Client: The target is an HPt domain-containing protein from Flavobacteriaceae: MKEKPNLTYINALSGGDIEFEKKLINIIKKEFPIEKEIYFKNLKEKKYQEVAENVHKLKHKIIILGLENSYELAVTYENNLKEGSLDLKEDFQIILKSMTNFLNTL

The starting antibody Fv is: VH: QVQLVQSGAEVKKPGSSVKVSCKASGGGFGDLYFHWVRQAPGQGLEYLGYILFLFLLYNYNEKFKGRVTITADKSTSTAYMELSSLRSEDTAVYYCAREVDRAIGPSSMYWGQGTMVTVSS VL: DVVMTQSPLSLPVTLGQPASISCRSSQSLLIHSGDTVLYWFQQRPGQSPRRLIYKVSNRDSGVPDRFSGSGSGTDFTLKISRVEAEDVGVYYCMQRLGMSGTFGQGTKLEIK

Here is the predicted structure of the unmutated complex.
Amino acid sequence: MKEKPNLTYINALSGGDIEFEKKLINIIKKEFPIEKEIYFKNLKEKKYQEVAENVHKLKHKIIILGLENSYELAVTYENNLKEGSLDLKEDFQIILKSMTNFLNTL
Amino acid sequence: QVQLVQSGAEVKKPGSSVKVSCKASGGGFGDLYFHWVRQAPGQGLEYLGYILFLFLLYNYNEKFKGRVTITADKSTSTAYMELSSLRSEDTAVYYCAREVDRAIGPSSMYWGQGTMVTVSS
Amino acid sequence: DVVMTQSPLSLPVTLGQPASISCRSSQSLLIHSGDTVLYWFQQRPGQSPRRLIYKVSNRDSGVPDRFSGSGSGTDFTLKISRVEAEDVGVYYCMQRLGMSGTFGQGTKLEIK
Repeated sequence: MKEKPNLTYINALSGGDIEFEKKLINIIKKEFPIEKEIYFKNLKEKKYQEVAENVHKLKHKIIILGLENSYELAVTYENNLKEGSLDLKEDFQIILKSMTNFLNTL
Repeated sequence: QVQLVQSGAEVKKPGSSVKVSCKASGGGFGDLYFHWVRQAPGQGLEYLGYILFLFLLYNYNEKFKGRVTITADKSTSTAYMELSSLRSEDTAVYYCAREVDRAIGPSSMYWGQGTMVTVSS
Repeated sequence: DVVMTQSPLSLPVTLGQPASISCRSSQSLLIHSGDTVLYWFQQRPGQSPRRLIYKVSNRDSGVPDRFSGSGSGTDFTLKISRVEAEDVGVYYCMQRLGMSGTFGQGTKLEIK
């Protein structure tokens, strides 16, 4: 039941072109840490509309790493934030940790 | 519901350029994977290229290297295909398509209505 | 360059009968992920193309189960178990090795 990040979606997008896969992975490795840092900063400052925008960007990295169930969770969390609720915050941050660990192995 | 609406028909002279637009409505633009395909009158389908919008990664059919530019504008949810140095052989209907490819579960593909480009002197 | 060859190019079928379309590629379409990058499209008269099958045998969302795909390596088949009037049109296979794609010539399906 535990969903894990993977490269299946990236492999499908590239049609087997390894150099293109590497380019895409490198873009994700550069952008994700920055987007994650901004999310935590806005969350600490209780800027919940900005946090929703951060989640909006991060969910695209979630889906590209094959995390479909986590993507749906991120959509719900984004909507909660727009309504002033932090429901699913802890679950979302577990997803971010999982992604961080995975990207570090690449 | 995702819809793709393309720009209108164009008549062009040889040597000029054409830029076809494809506006997505509904479904967002998140992980969009846009394809461009053309079909000359009475002929089969020919692939032009794609763009993975969020990552500014694109590629095109090598046959069209130097003549095809594929771009997108996030603020208007619009993808573009520009073909330069037009020849009569470029007369075709140009289609955009958006692929929602999933790692798990069914995939979907959505198509624009097509844009007729006629190249004649 | 990957060449995609379809047969037949013209397929008259009696309503309610099965139909079968063959597609052969000039090289294997299996990629290192384990996927086989072979796709089937339908184009009804006067309409935009519609994808039917992705990765050999998977139906796109909303495609009726009378459509099925099979094959491996270089030889692939699209089957329609019972042809309906709405199935009239041209059918294309497509390969997507690497960053480019190639369509077959098309098979025109007509009702007798």

Consultant: Every structure and binding effect discussed here comes from computation, not measurement.

Client: The first candidate is L:H32E, with each chain numbered sequentially, H: and L: marking the heavy and light chains, and target residues unprefixed. This CDR-L1 histidine lies against G16 and hydrogen-bonds to E21. Does the variant lose affinity for the target?

Consultant: No, it is predicted to gain affinity, and it becomes the template, the design on which further changes are made. The glutamate only grazes N11, while H:F29 now meets H56 and H60, and H:L52 meets F20. The local contacts do not explain the gain; the antibody may sit slightly differently.

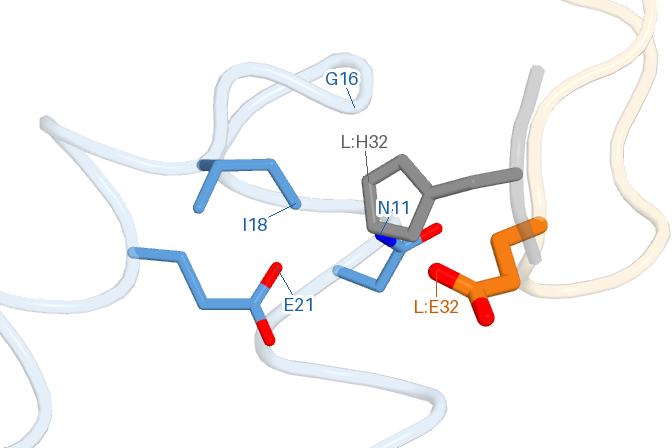
L:H32E with N11, G16, I18 and E21, showing the old side chain in gray, the new in orange and target residues in blue. In every panel, a dashed line is a polar contact in that particular model; the description keeps to bonds found in a majority of the models.

Client: In CDR-H2, H:Y58 just brushes F20, and in CDR-H3, H:A103 touches I63 and Y71. Tell me whether H:Y58A/H:A103P improves affinity.

Consultant: Yes, predicted affinity improves, and both changes enter the template. H:A58 stays marginal, while the proline rests against Y9, I63 and E68. H:Y50 gains a hydrogen bond to the L13 backbone, and H:I104 leaves E72. Proline may stiffen the loop against these helices, but this pair alone cannot assign the credit.

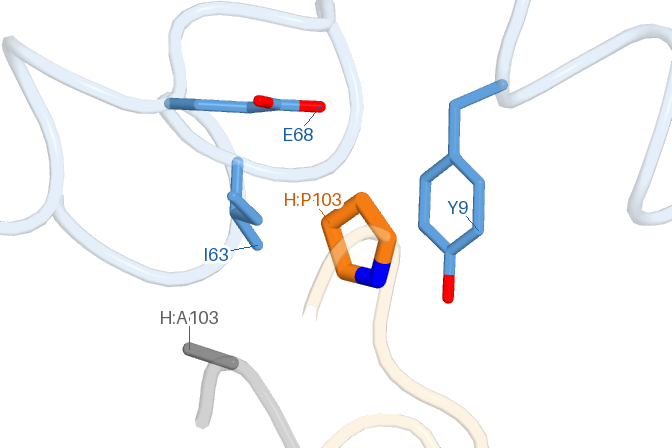
H:A103P with Y9, I63 and E68, the old binder laid onto the new pose.

Client: H:L57 in CDR-H2 contacts F20, K23, L24 and I27, and H:P103 contacts Y9, I63 and E68. Gain, loss or no change from H:L57I/H:P103R?

Consultant: A predicted loss, so the template stands. The isoleucine misses L24; the arginine keeps I63 and forms a salt bridge with E68, but gives up Y9. The new charge pair apparently cannot repay the lost packing, though either change could be responsible.

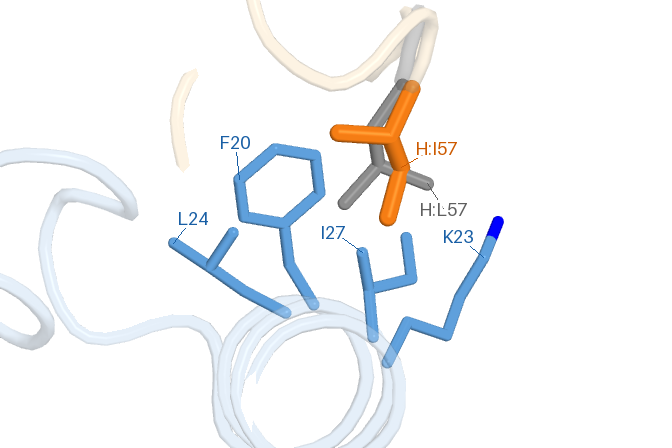
H:L57I with F20, K23, L24 and I27.

Client: H:Y33 in CDR-H1 leans on L13. Does the H:Y33I variant lose affinity?

Consultant: No, it gains modelled affinity and is the new template. The isoleucine hardly reaches L13, and no contact appears elsewhere, so the contacts leave this result unexplained. Perhaps a smaller side chain is easier to accommodate here.

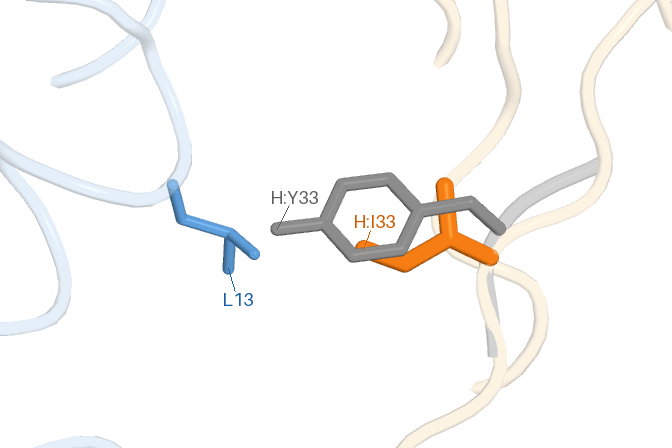
H:Y33I beside the target's L13.

Client: H:I104 in CDR-H3 sits against E68. Does H:I104K improve affinity?

Consultant: No, computed affinity is steady, and the template keeps isoleucine. The lysine also touches E68 and hydrogen-bonds to it through its backbone, but forms no salt bridge. Simply placing a positive charge near this glutamate seems insufficient.

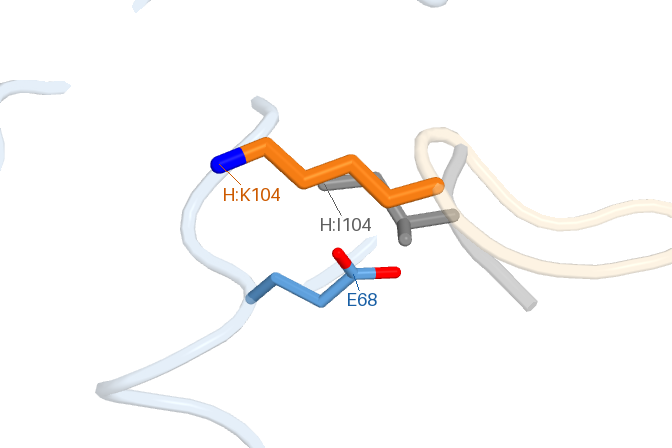
H:I104K beside the target's E68.

Client: L:S33 in CDR-L1 touches T8, N11 and A12, with a backbone hydrogen bond to N11. Gain, loss or no change from L:S33L?

Consultant: No change is predicted, so serine stays. Leucine trades A12 for L7 and retains the rest. Elsewhere, H:D101 reaches Y9 and H:R102 forms a salt bridge with E68, without net benefit. The backbone bond needs no particular side chain, which may explain the tolerance.

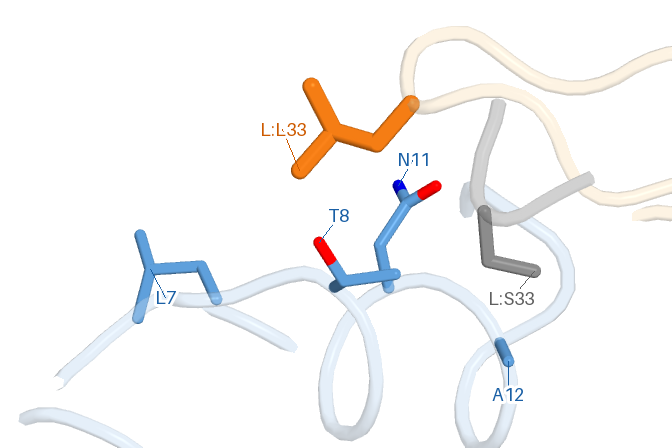
L:S33L with the target's L7, T8, N11 and A12.

Client: H:N59 in CDR-H2 contacts F20, and H:P103 rests on Y9 and I63. Does the H:N59K/H:P103G variant lose affinity?

Consultant: No, predicted affinity is preserved, though neither change is adopted. The lysine keeps F20 and adds a salt bridge to D17, while the glycine only skims Y9. H:R102 picks up I63, but L:I31 loses G15 and L:S33 loses N11. A useful charge pair might be offsetting the missing proline, but the effects cannot be separated.

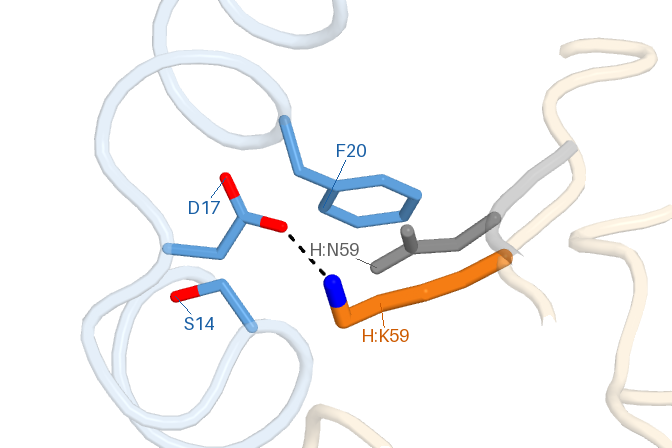
H:N59K with S14, D17 and F20.

Client: In CDR-H2, H:L52 lies against F20 and L24, and H:F55 against L24, I27 and I64. Tell me whether H:L52K/H:F55M improves affinity.

Consultant: No, predicted affinity drops sharply, and the template stands. The candidate cannot be placed reliably on the target, so its contacts are unknown. A charge would probably be costly to bury in this hydrophobic patch, and methionine lacks the broad aromatic face of phenylalanine. Either or both could matter.

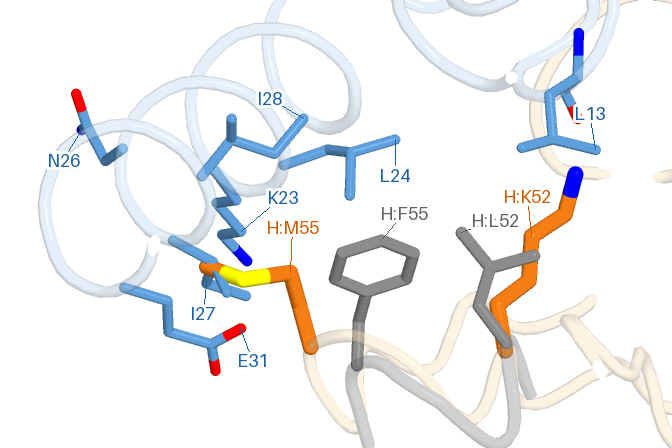
H:L52K/H:F55M laid onto the template's pose, with target residues including L13, K23, L24, I27 and I28.

Client: H:L54, also in CDR-H2, touches the target's H60. Gain, loss or no change from H:L54Q?

Consultant: A computed gain, which is carried forward. Glutamine still lies against H60. H:F55 exchanges I27 for K61, H:D101 meets Y9, and H:R102 replaces H:I104 in packing against E68. A polar amide plausibly suits the histidine's surroundings better than leucine does.

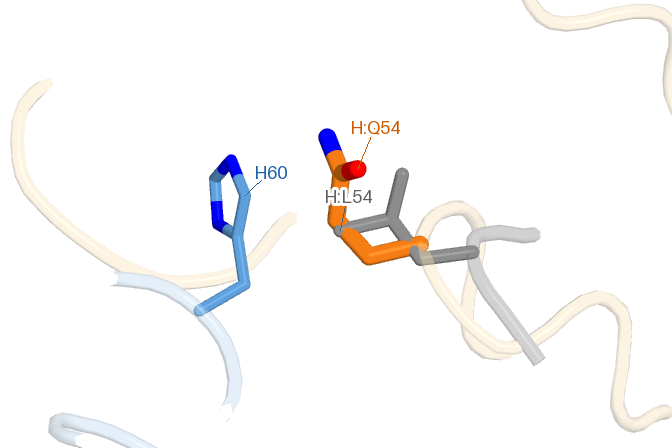
H:L54Q beside the target's H60.

Client: H:P103 now contacts Y9, I63 and G66. Does the H:P103A variant lose affinity?

Consultant: Yes, affinity is lost in the prediction, so proline stays. Alanine makes only glancing contact with E68 and E72. Although H:L52 gains L13, H:D101 loses its backbone hydrogen bond to Y9, and H:R102 loses its packing and salt bridge with E68. This single change suggests that proline both packs and positions its neighbours; the earlier glycine may have been compensated by H:N59K.

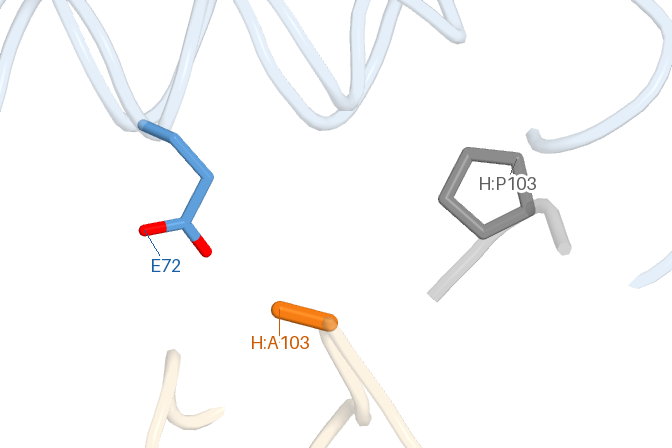
H:P103A with E72, the old binder laid onto the new pose.

Client: Next to it, H:R102 lies against E68, forms a salt bridge with it, and hydrogen-bonds to Y9 through its backbone. Does H:R102G improve affinity?

Consultant: No, modelled affinity drops, and arginine is retained. Glycine has no lasting contact with the target. H:D101 lets go of Y9 and H:P103 of I63, though H:L52 gains L13. Losing the charge pair probably costs binding, and a more flexible loop may add to that.

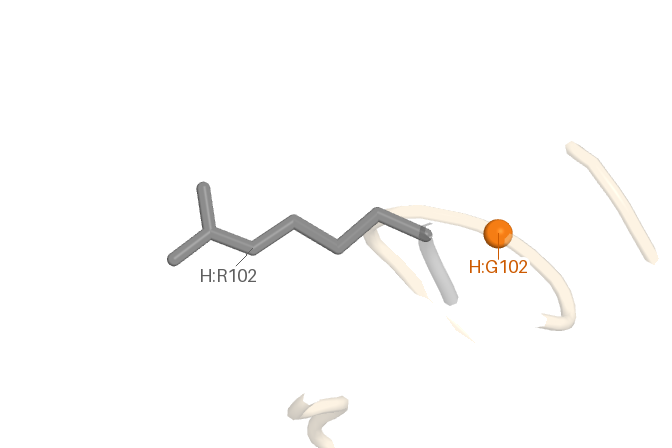
H:R102G, the old binder laid onto the new pose, with no target residue near enough to draw.

Client: H:D31 in CDR-H1 is only just within reach of Y9, H60 and I64. Gain, loss or no change from H:D31I?

Consultant: A predicted gain, and the template takes it. Isoleucine settles against Y9, I63 and I64. The H:G30 backbone hydrogen-bonds to Y71, H:N59 hydrogen-bonds to D17, and H:F55 reaches H60, while L:M99 leaves S14. An aromatic ring and two isoleucines make a largely nonpolar surface, which likely prefers a hydrocarbon to a carboxylate that must shed water.

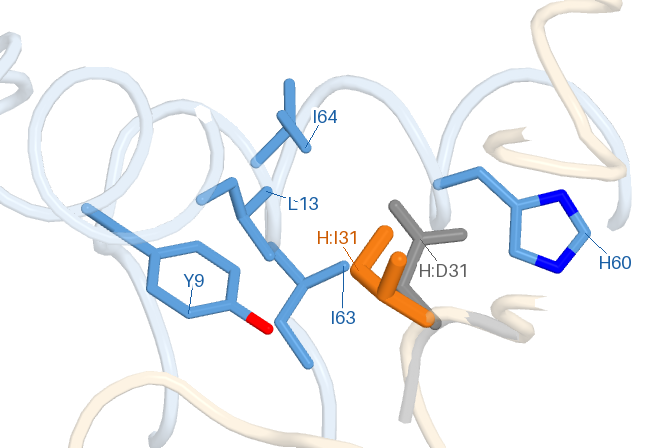
H:D31I with Y9, L13, H60, I63 and I64.

Client: H:L52 still rests on F20 and L24. Does the H:L52D variant lose affinity?

Consultant: Yes, a great deal of predicted affinity is lost, so leucine stays. Aspartate instead contacts Y9 and L13, hydrogen-bonding to Y9. H:I33 gains L13, but H:G30 loses its bond to Y71, H:F55 loses H60, and H:L57 loses K23. Together with the earlier lysine-containing pair, this suggests that the patch needs a nonpolar partner and tolerates neither charge.

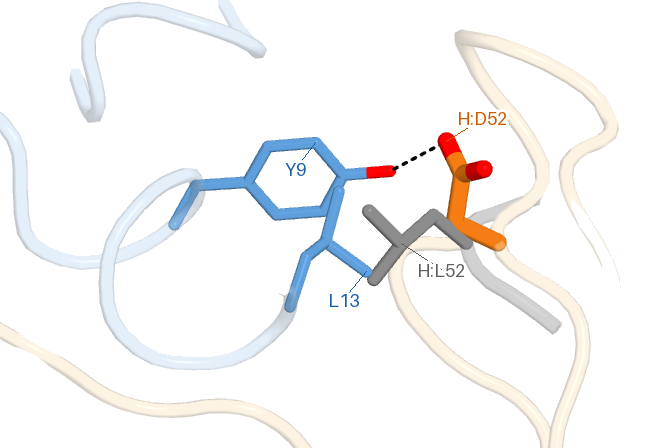
H:L52D with Y9 and L13, the old binder laid onto the new pose.

Client: H:I31 touches Y9, I63 and I64. Tell me whether H:I31G improves affinity.

Consultant: No, computed affinity drops, and the template is unchanged. Glycine scarcely reaches Y9. H:I33 gains L13, but H:F55 parts from H60, H:R102 from I63, and H:P103 from E68. The advantage of isoleucine over aspartate therefore seems to involve filling this space, beyond just removing a charge.

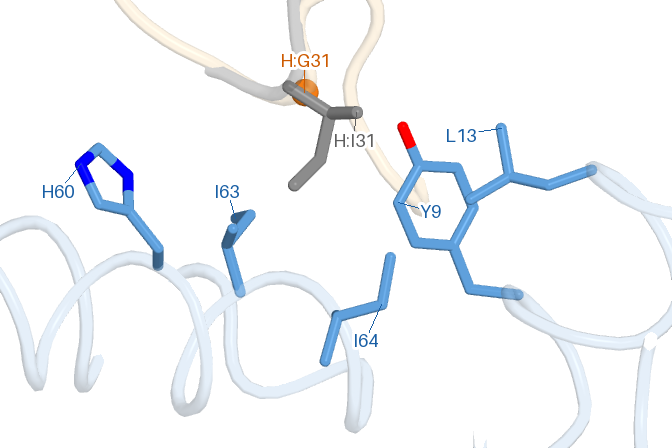
H:I31G with Y9, L13, H60, I63 and I64.

Client: H:R102 now lies along I63 and E68, with salt bridges to E68 and E72. Gain, loss or no change from H:R102S?

Consultant: A predicted loss, so arginine remains. Serine finds no stable partner on the target. H:I31 gains L13 and H:I104 gains E72, but the hydrogen bonds from H:Y50 to L13 and from H:I104 to E68 disappear, and H:P103 leaves G66. Since serine and glycine both fall short, arginine's reach and charge probably matter, and glycine's flexibility is unlikely to be the whole explanation.

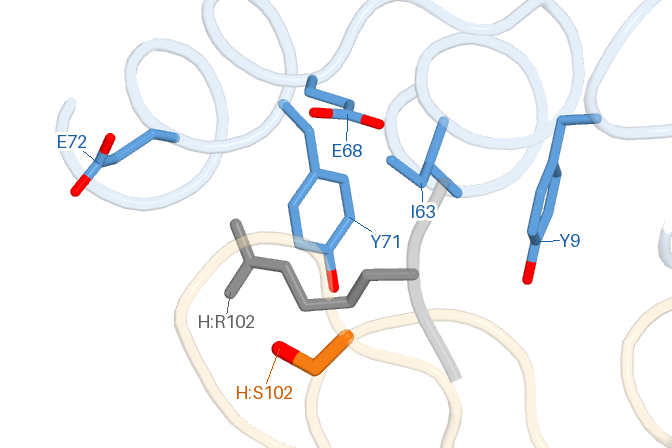
H:R102S with Y9, I63, E68, Y71 and E72.

Client: Back at H:I31, which sits against Y9, I63 and I64, does the H:I31V variant lose affinity?

Consultant: No, affinity is expected to be preserved; the template keeps isoleucine. Valine reaches the same residues, although H:R102 slips off I63. A slightly shorter branched side chain apparently covers this surface well enough, unlike glycine or aspartate.

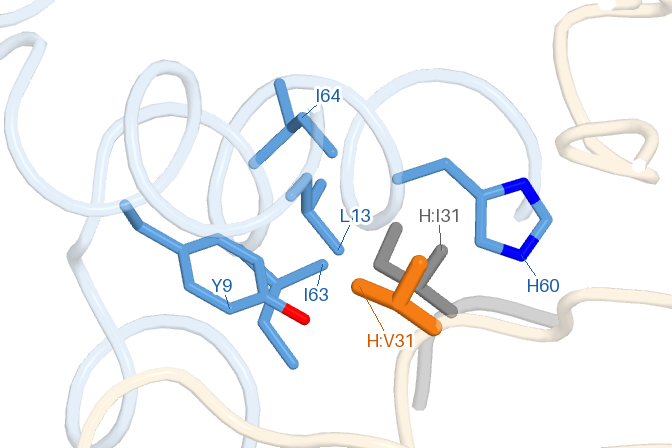
H:I31V with Y9, L13, H60, I63 and I64.

Client: H:Y50 in CDR-H2 touches F20 and hydrogen-bonds to the L13 backbone. Does H:Y50W improve affinity?

Consultant: No, modelled affinity is steady, and tyrosine stays. Tryptophan lies against both L13 and F20 but lacks that hydrogen bond, and H:N59 loses its bond to D17. The larger ring's packing may roughly balance the lost polar contacts.

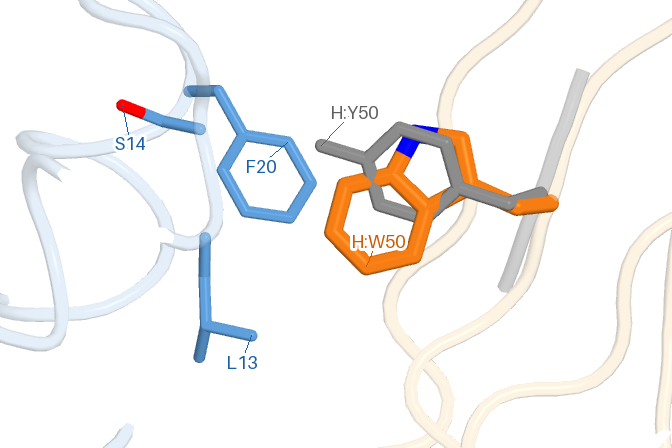
H:Y50W with L13, S14 and F20.

Client: Which design comes out best overall?

Consultant: The template carrying H:D31I/H:Y33I/H:L54Q/H:Y58A/H:A103P/L:H32E. It is predicted to bind far better than the start, and its interface is modelled with confidence. Its sequence is: VH: QVQLVQSGAEVKKPGSSVKVSCKASGGGFGILIFHWVRQAPGQGLEYLGYILFQFLLANYNEKFKGRVTITADKSTSTAYMELSSLRSEDTAVYYCAREVDRPIGPSSMYWGQGTMVTVSS VL: DVVMTQSPLSLPVTLGQPASISCRSSQSLLIESGDTVLYWFQQRPGQSPRRLIYKVSNRDSGVPDRFSGSGSGTDFTLKISRVEAEDVGVYYCMQRLGMSGTFGQGTKLEIK

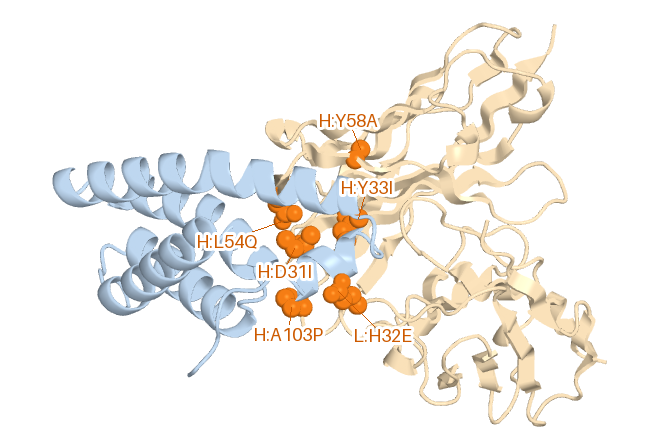
The whole final complex, with the target pale blue, the binder pale orange and side chains that differ from the start as orange spheres.

Client: What does this target want from a binder?

Consultant: The predictions favor nonpolar side chains across its helices, supplied mainly by the heavy chain. H:L52, H:F55 and H:L57 together cover F20, L24, I27, I28 and I64, while isoleucine or valine at H:31 fits against Y9, I63 and I64. Either tyrosine or tryptophan serves at H:50.

In CDR-H3 they favor arginine at H:102, reaching E68 and E72, and proline at H:103, flanked by hydrogen bonds from H:D101 to Y9 and from the H:I104 and H:G105 backbones to E68. They also prefer glutamine at H:54, which hydrogen-bonds to H60 in the final model, and, for less evident reasons, isoleucine at H:33 and glutamate at L:32. The light chain adds backbone hydrogen bonds from L:S33 to N11 and from L:G98 to G15.

Lysine at H:104 and leucine at L:33 bring no predicted benefit. The changes to avoid are glycine or aspartate at H:31, a short side chain at H:102, alanine at H:103 and, above all, a charge at H:52.